Q: The target is the UPF0102 protein HCT46_00805 from Entomospira, and the binder is an 85-residue minibinder.

Target sequence: MKVFTINISKKRGQQGEDFAATFLSKMGIKIIERNFKSVYGEVDIIGEVNHECLAFIEVKSWSTYQFSDLEYSISTRKRKRIIQTSHIYLLEHPEFELYQIRYDILFLTWRSKQLNYITNAFEGDGTPR

Starting binder sequence: SLLAAMDETEKNVERDPEAALDSFVAAVGREYGVEVDEGIVADFKRRARAALERAKTGTRRALSVDLFQIQLQFLNAVERDAESQ

The two are predicted to dock like this:
Amino acid sequence: MKVFTINISKKRGQQGEDFAATFLSKMGIKIIERNFKSVYGEVDIIGEVNHECLAFIEVKSWSTYQFSDLEYSISTRKRKRIIQTSHIYLLEHPEFELYQIRYDILFLTWRSKQLNYITNAFEGDGTPR
Amino acid sequence: SLLAAMDETEKNVERDPEAALDSFVAAVGREYGVEVDEGIVADFKRRARAALERAKTGTRRALSVDLFQIQLQFLNAVERDAESQ
Repeated sequence: MKVFTINISKKRGQQGEDFAATFLSKMGIKIIERNFKSVYGEVDIIGEVNHECLAFIEVKSWSTYQFSDLEYSISTRKRKRIIQTSHIYLLEHPEFELYQIRYDILFLTWRSKQLNYITNAFEGDGTPR
Repeated sequence: SLLAAMDETEKNVERDPEAALDSFVAAVGREYGVEVDEGIVADFKRRARAALERAKTGTRRALSVDLFQIQLQFLNAVERDAESQ
């Protein structure tokens, strides 16, 4: 029972990321990279906006239960990991040195297949590049 | 795949909206192995036609986003109806 349920959740998670990436593309965001990893953490989607902004996008999805209102919050630790990972990405990709940086959240509710996209969901730490 | 069917609908919906919507409904029925409820189809088409009407004064990007969300809501309705049967 638990193993079967976990496998279903992982399957839905992967499908959700594919729908998320497709949605962002229809919003006009060019998908640059997915699941970028650093020693600090991982960023789900990195997108280019209007050739002048690089968006680091967290995708958050619900499973089948209704009890999680926490899907609309990002912990200080999670924000820090995303910001630090974005700095690593920018160091590795100097072609984006002059881009504006933003941190977005895309919420996906599997039960209703609803997408809610929040641009500039949190601010960076102000670290110069 | 469902994402491919969704993309195909977007490509054709402005040229021949009724044919594109019918083709998408058929593709979804095949993917879920069901005859899609007539009420669910009618609601989907009504929303899609409204989005196309808005697109006449809007942008192609706005239509693309609207249609994608309408298609997702349709997929959800079909899944829930199929589970009830």

What is the site made of?

A: Target helices supply R12, D18, F19, T22, F23, K26 and M27, strands supply L108, K113, Q114 and L115, and loops add G28, W110, R111 and S112. All structures and binding outcomes here are computed, not measured. Each design is compared with its parent, the best design up to that point.

Q: What does L3→F/E10→R do in the binder's first helix?

A: Computed binding goes down. Neither this design nor the start can be placed reliably on the target, so contacts cannot explain the difference.

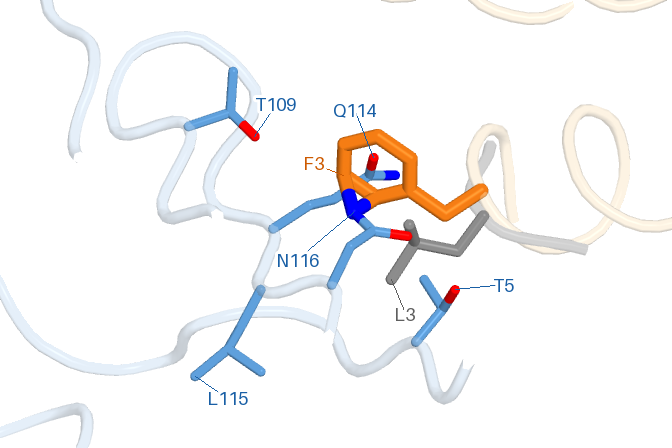
L3→F with the parent overlaid on the new pose, showing the old side chain in gray, the new one in orange, and target T5, T109, Q114, L115 and N116 in blue. Only one of the repeated predictions is pictured each time, with dashes for its possible hydrogen bonds; only those that persist from model to model count as bonds in the text.

Q: And L3→W alone?

A: It is inferior by the score. Tryptophan is much bulkier than leucine, but with the pose still uncertain, what it meets is unknown.

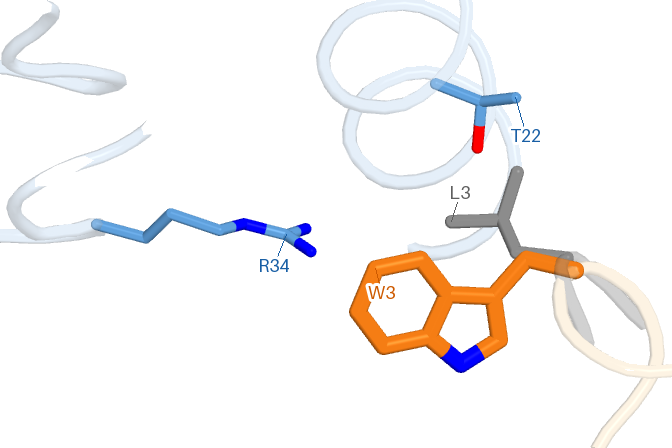
L3→W with the parent overlaid on the new pose, alongside target T22 and R34.

Q: What about E10→R alone?

A: That is expected to hurt. It reverses a charge on helix 1, again without a dependable pose to interpret. The start remains the parent.

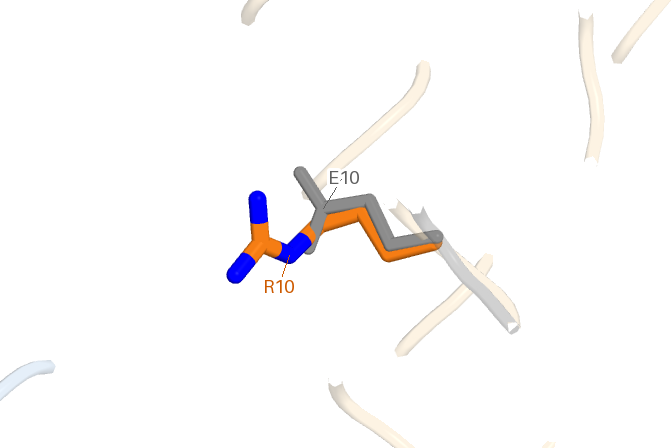
E10→R with the parent overlaid on the new pose and no target residue near enough to draw.

Q: How does R61→Q/Q69→R in helix 4 fare?

A: It is computed to be favorable and becomes the parent. The binder now has a well-defined pose. Its Q61 lies against target M27 and hydrogen-bonds to that residue's backbone, while its R69 rests on target F23 and hydrogen-bonds to the backbone of target L115. Arginine plausibly suits this spot because it can lie along a ring and still reach a carbonyl, though this design cannot divide the credit between the edits.

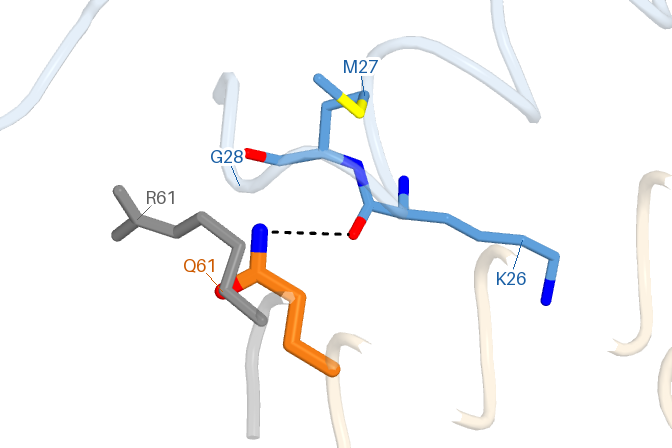
R61→Q with target K26, M27 and G28.

Q: What happens with E31→S/E79→Q?

A: Computed binding goes down. In the parent, E31 on helix 2 forms a salt bridge with target K11, and E79 on helix 4 forms one with target K113. With both acids replaced, the placement becomes uncertain. Lost charge pairing is a likely cause, but either edit could be responsible.

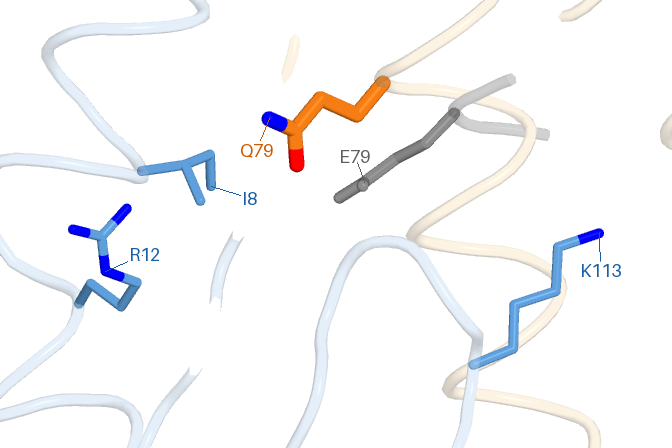
E79→Q with target I8, R12 and K113.

Q: And F68→D, in helix 4?

A: It is computed to be strongly unfavorable. Binder F68 nestles among target F19, T22, F23, K26 and L115, and with aspartate no reliable pose remains. A short, charged side chain probably cannot cover this largely nonpolar patch, and stripping away its water would be costly.

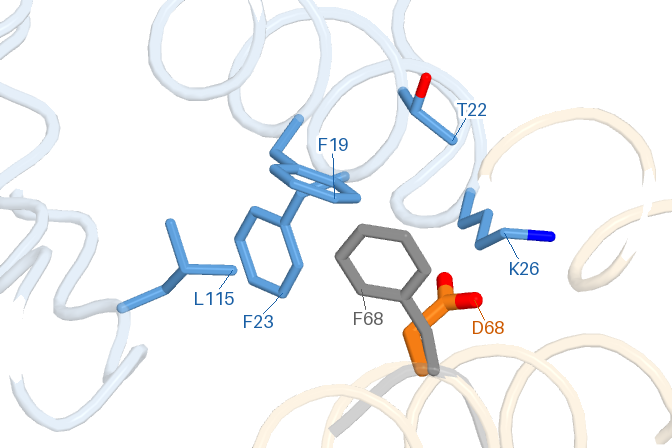
F68→D overlaid on the parent's pose, with target F19, T22, F23, K26 and L115.

Q: What does N76→G do, further along that helix?

A: Computed binding rises sharply, and this design is the new parent. Binder N76 sits against target S112, whereas glycine only grazes target R111 and K113. Some packing is even lost: binder M6 with target F19, binder Q61 with target M27, and binder L75 with target K113. The contacts alone therefore do not explain the gain. One inference is that removing the side chain lets the helix settle more comfortably beside the target loop.

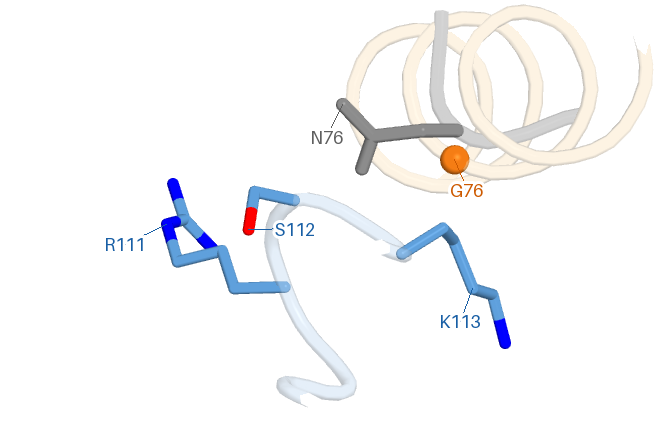
N76→G with target R111, S112 and K113.

Q: How about R80→Y, a helical turn later?

A: The edit is expected to hurt. Binder R80 leans on target R111 and hydrogen-bonds to its backbone. Tyrosine keeps the packing but loses the bond, which suggests that a flexible hydrogen-bond donor suits this loop better than a rigid ring.

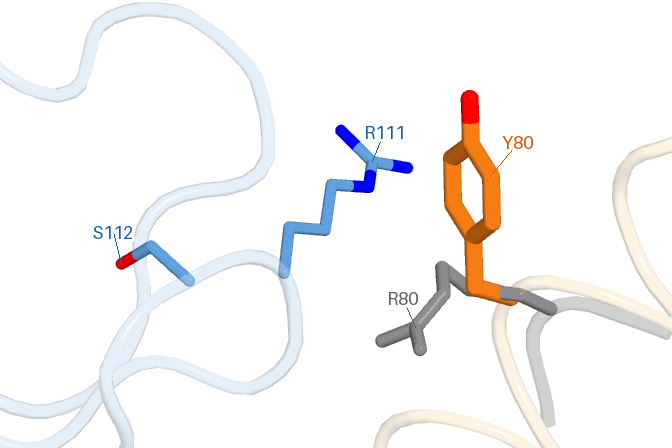
R80→Y with target R111 and S112.

Q: What does L3→F do alone on this parent?

A: It is inferior by the score. Binder L3 fits against D18, F19 and T22 on the target helix. Phenylalanine retains D18 and F19 but loses T22, so the branched leucine may match this surface better than a flat ring.

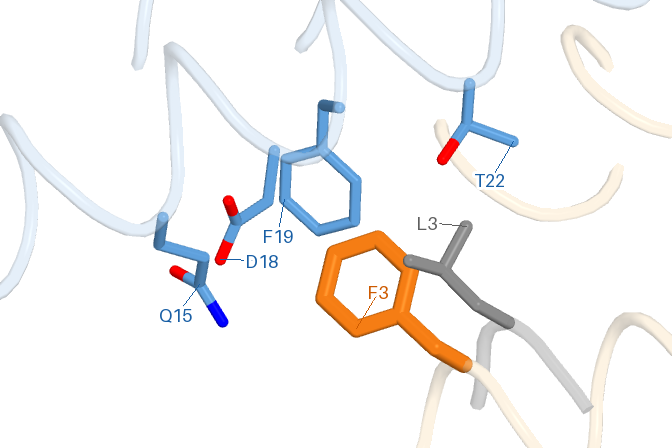
L3→F with target Q15, D18, F19 and T22.

Q: And R69→Q, restoring the starting residue?

A: Computed binding drops. Glutamine still touches target F23, but the hydrogen bond to the target L115 backbone disappears, presumably because the shorter side chain cannot reach. This single edit supports a contribution from binder R69 in its own right.

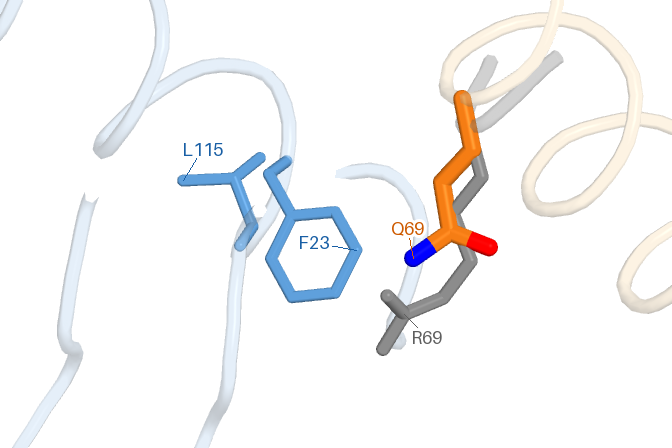
R69→Q with target F23 and L115.

Q: What comes of L72→F/R80→Q, both in helix 4?

A: The pair is superior by the score and is carried forward. Binder F72 keeps leucine's contacts with target F19, K113 and L115 and adds target L108. Binder Q80, like arginine, touches target R111 and bonds to its backbone. Elsewhere, binder M6 regains target F19, and target K26 exchanges a hydrogen bond with binder S64 for a salt bridge with binder D7. The larger ring may fill the space between target helix and strands more fully, but neither edit is isolated.

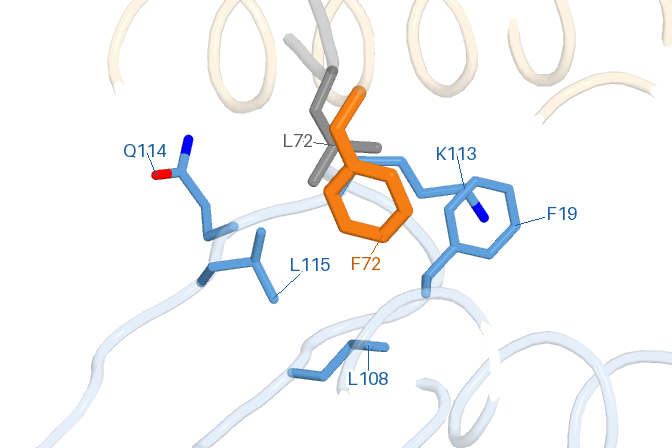
L72→F with target F19, L108, K113, Q114 and L115.

Q: How does Y32→I/S64→W compare with that parent?

A: It is far inferior by the score. Binder position 32, in helix 2, makes no lasting target contact with either side chain. On helix 4, S64 only brushes target K26, while tryptophan presses against it. That added contact does not explain the loss, although crowding or a disturbed binder fold might.

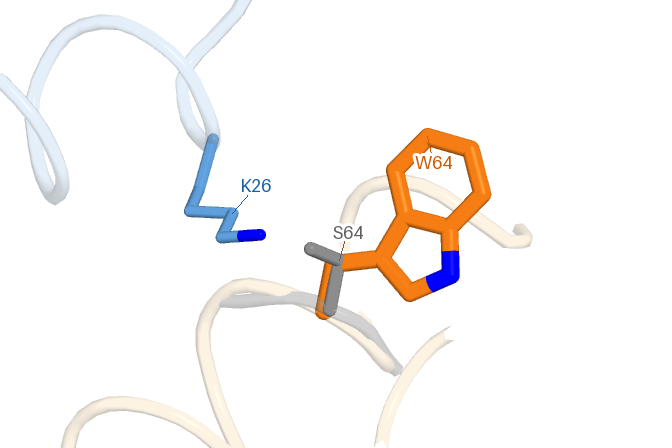
S64→W with target K26.

Q: What about F68→I/L75→Y?

A: Computed binding falls steeply. The parent's F68 covers the patch around target F19 and F23, and its L75, also on helix 4, meets target F19. The edited binder has no trustworthy placement. Isoleucine is still nonpolar, so shape may matter as well as hydrophobicity, but the larger tyrosine could equally be at fault.

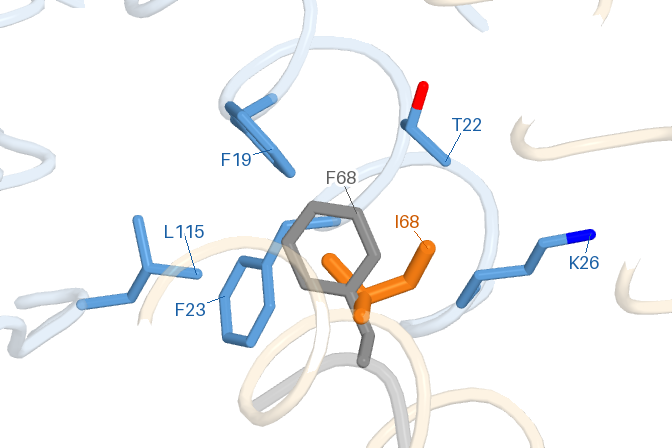
F68→I with target F19, T22, F23, K26 and L115.

Q: And R69→Q/Q80→R?

A: This is computed to be unfavorable. Binder Q69 again keeps target F23 and loses the bond to the target L115 backbone. Binder R80 holds the backbone bond to target R111 but no longer rests against that residue. The result agrees with R69→Q alone, so it does not settle which residue is preferable at 80.

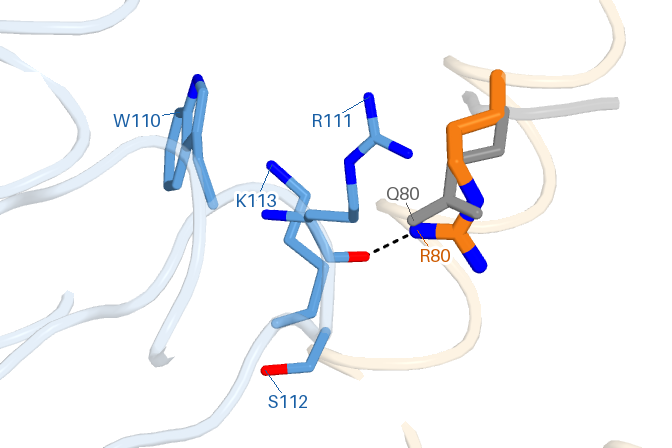
Q80→R with target W110, R111, S112 and K113.

Q: What does E83→R do, near the end of helix 4?

A: It is expected to hurt. Binder E83 forms a salt bridge with target R12, whereas arginine finds no stable partner. Binder Q80 also loses its bond to the target R111 backbone. A positive charge is probably ill suited to this basic part of the target.

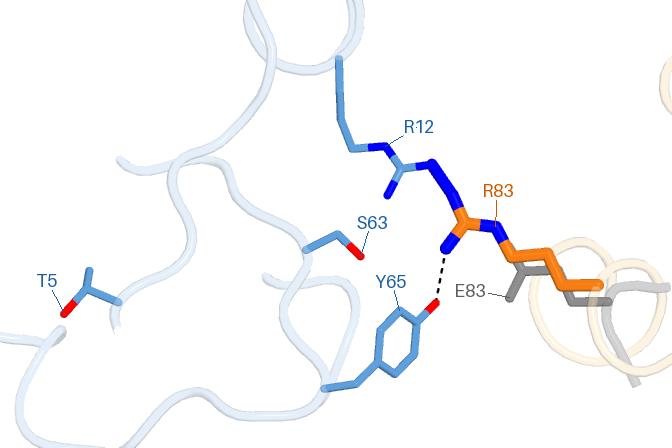
E83→R with target T5, R12, S63 and Y65.

Q: How does E31→D/L75→V turn out?

A: Computed binding goes down. Binder E31 has no persistent contact in this parent, while aspartate pairs with target K11. At binder position 75, valine touches target W110 in place of F19.

The changes spread. Binder S64 gains a hydrogen bond to target K26, and binder F72 and Q73 pick up target T109 and K113, respectively. However, the salt bridges from binder D7 to target K26 and from binder E79 to target K113 vanish, as does binder Q80's bond to target R111. The new contacts apparently do not repay those lost.

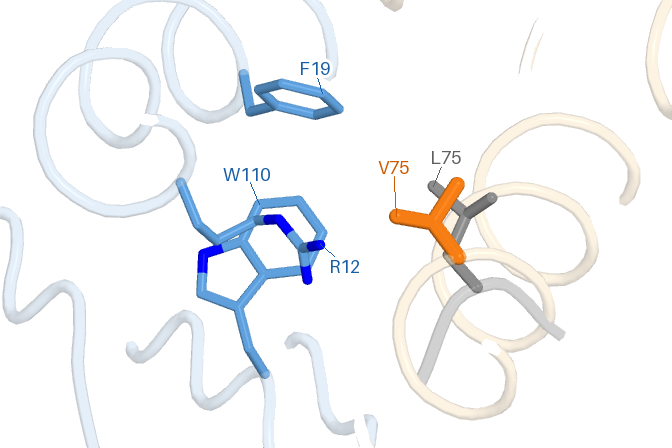
L75→V with target R12, F19 and W110.

Q: What about Y32→F, which removes a hydroxyl?

A: It is inferior by the score. The tyrosine has no consistent target contact, and phenylalanine only skims target W110. Binder F72 and Q73 again gain target T109 and K113, while binder E79 loses its salt bridge to target K113. This suggests an indirect effect on how helix 4 sits.

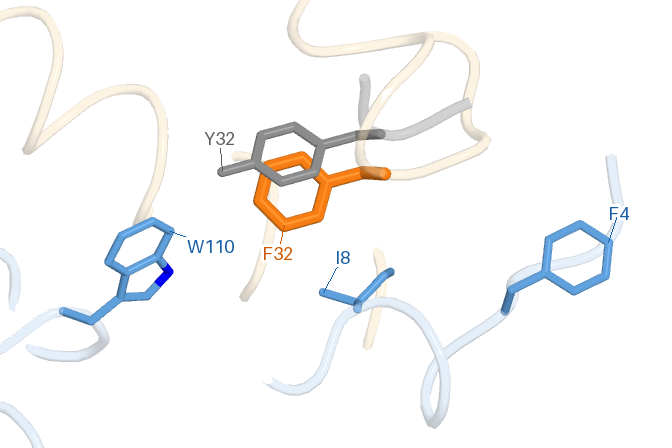
Y32→F with target F4, I8 and W110.

Q: And L3→I/F72→D?

A: The pair is expected to hurt greatly. In the parent, L3 lies on target D18, F19 and T22, and F72 spans target F19, L108, K113 and L115. After the edits, the pose is unresolved. Putting a charge into the ring's mostly nonpolar surroundings is a plausible cause, though the isoleucine's share is unknown.

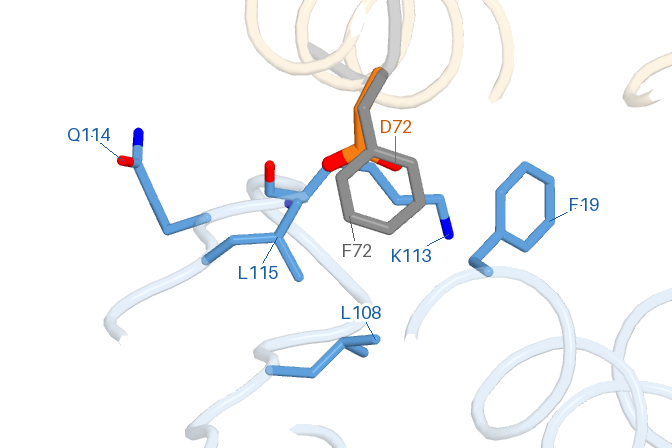
F72→D overlaid on the parent's pose, with target F19, L108, K113, Q114 and L115.

Q: What does G76→E do?

A: It is computed to be strongly unfavorable. Where glycine makes only glancing contact, glutamate lies against target W110, R111 and K113 and bonds to the R111 backbone. Binder Q73 also gains a bond to the target K113 backbone. In exchange, target K113 loses its packing with binder F72 and its salt bridge with binder E79, and binder Q80 loses its bond to target R111. Taken with the asparagine result, this suggests that a side chain here interferes with how its neighbors sit.

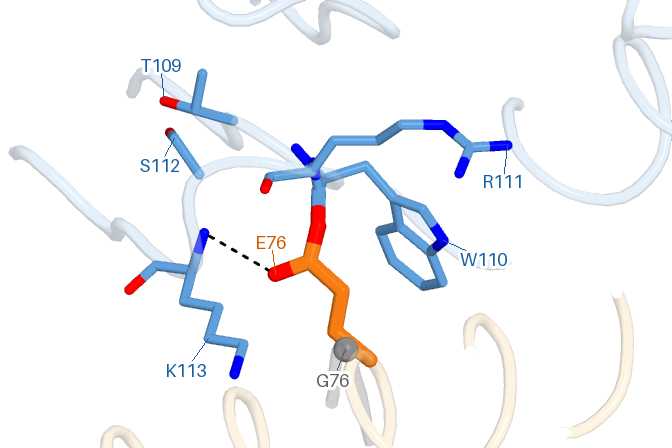
G76→E with target T109, W110, R111, S112 and K113.

Q: Which design is best overall?

A: The one carrying R61→Q/Q69→R/L72→F/N76→G/R80→Q. It is far superior to the start by the score, and its interface is predicted with confidence.

Its sequence is: SLLAAMDETEKNVERDPEAALDSFVAAVGREYGVEVDEGIVADFKRRARAALERAKTGTRQALSVDLFRIQFQFLGAVEQDAESQ

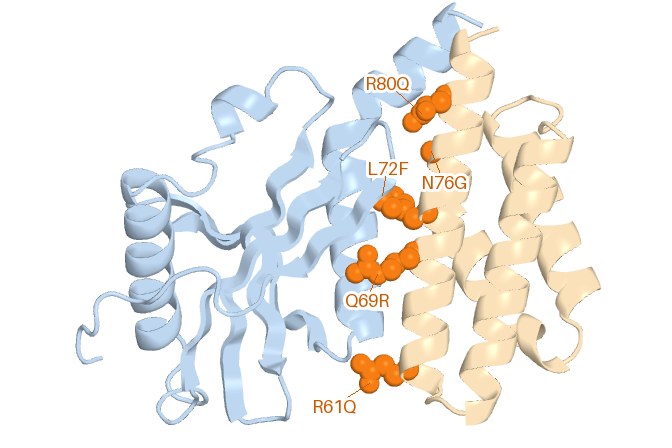
The whole final complex, with the target in pale blue, the binder in pale orange, and side chains that differ from the start as orange spheres.

Q: What does this target want from a binder?

A: The predictions favor a nonpolar face on helix 4, with binder V65, F68, F72 and L75 covering the surface around target F19, F23, M27, L108 and L115. Phenylalanine is favored at 68 and 72, with the more direct evidence at 68. From helix 1, binder L3 and M6 add cover over target F19, and leucine is preferred to an aromatic ring at 3.

Around that center, the best design hydrogen-bonds to the target backbone, through binder Q61 to M27, R69 to L115 and Q80 to R111. Single edits support arginine at 69 and a flexible donor at 80. Acids meet the target's basic residues: binder D7 and E10 pair with target K26, binder E79 with target K113, and binder E83 with target R12. Beside the target loop, glycine is strongly favored at binder position 76.

The predictions argue against charge in the nonpolar center, asparagine or glutamate at 76, and a positive charge at 83. They also favor keeping binder Y32, despite its lack of steady target contact, and warn against gaining new contacts at the expense of the existing salt bridges and backbone bonds.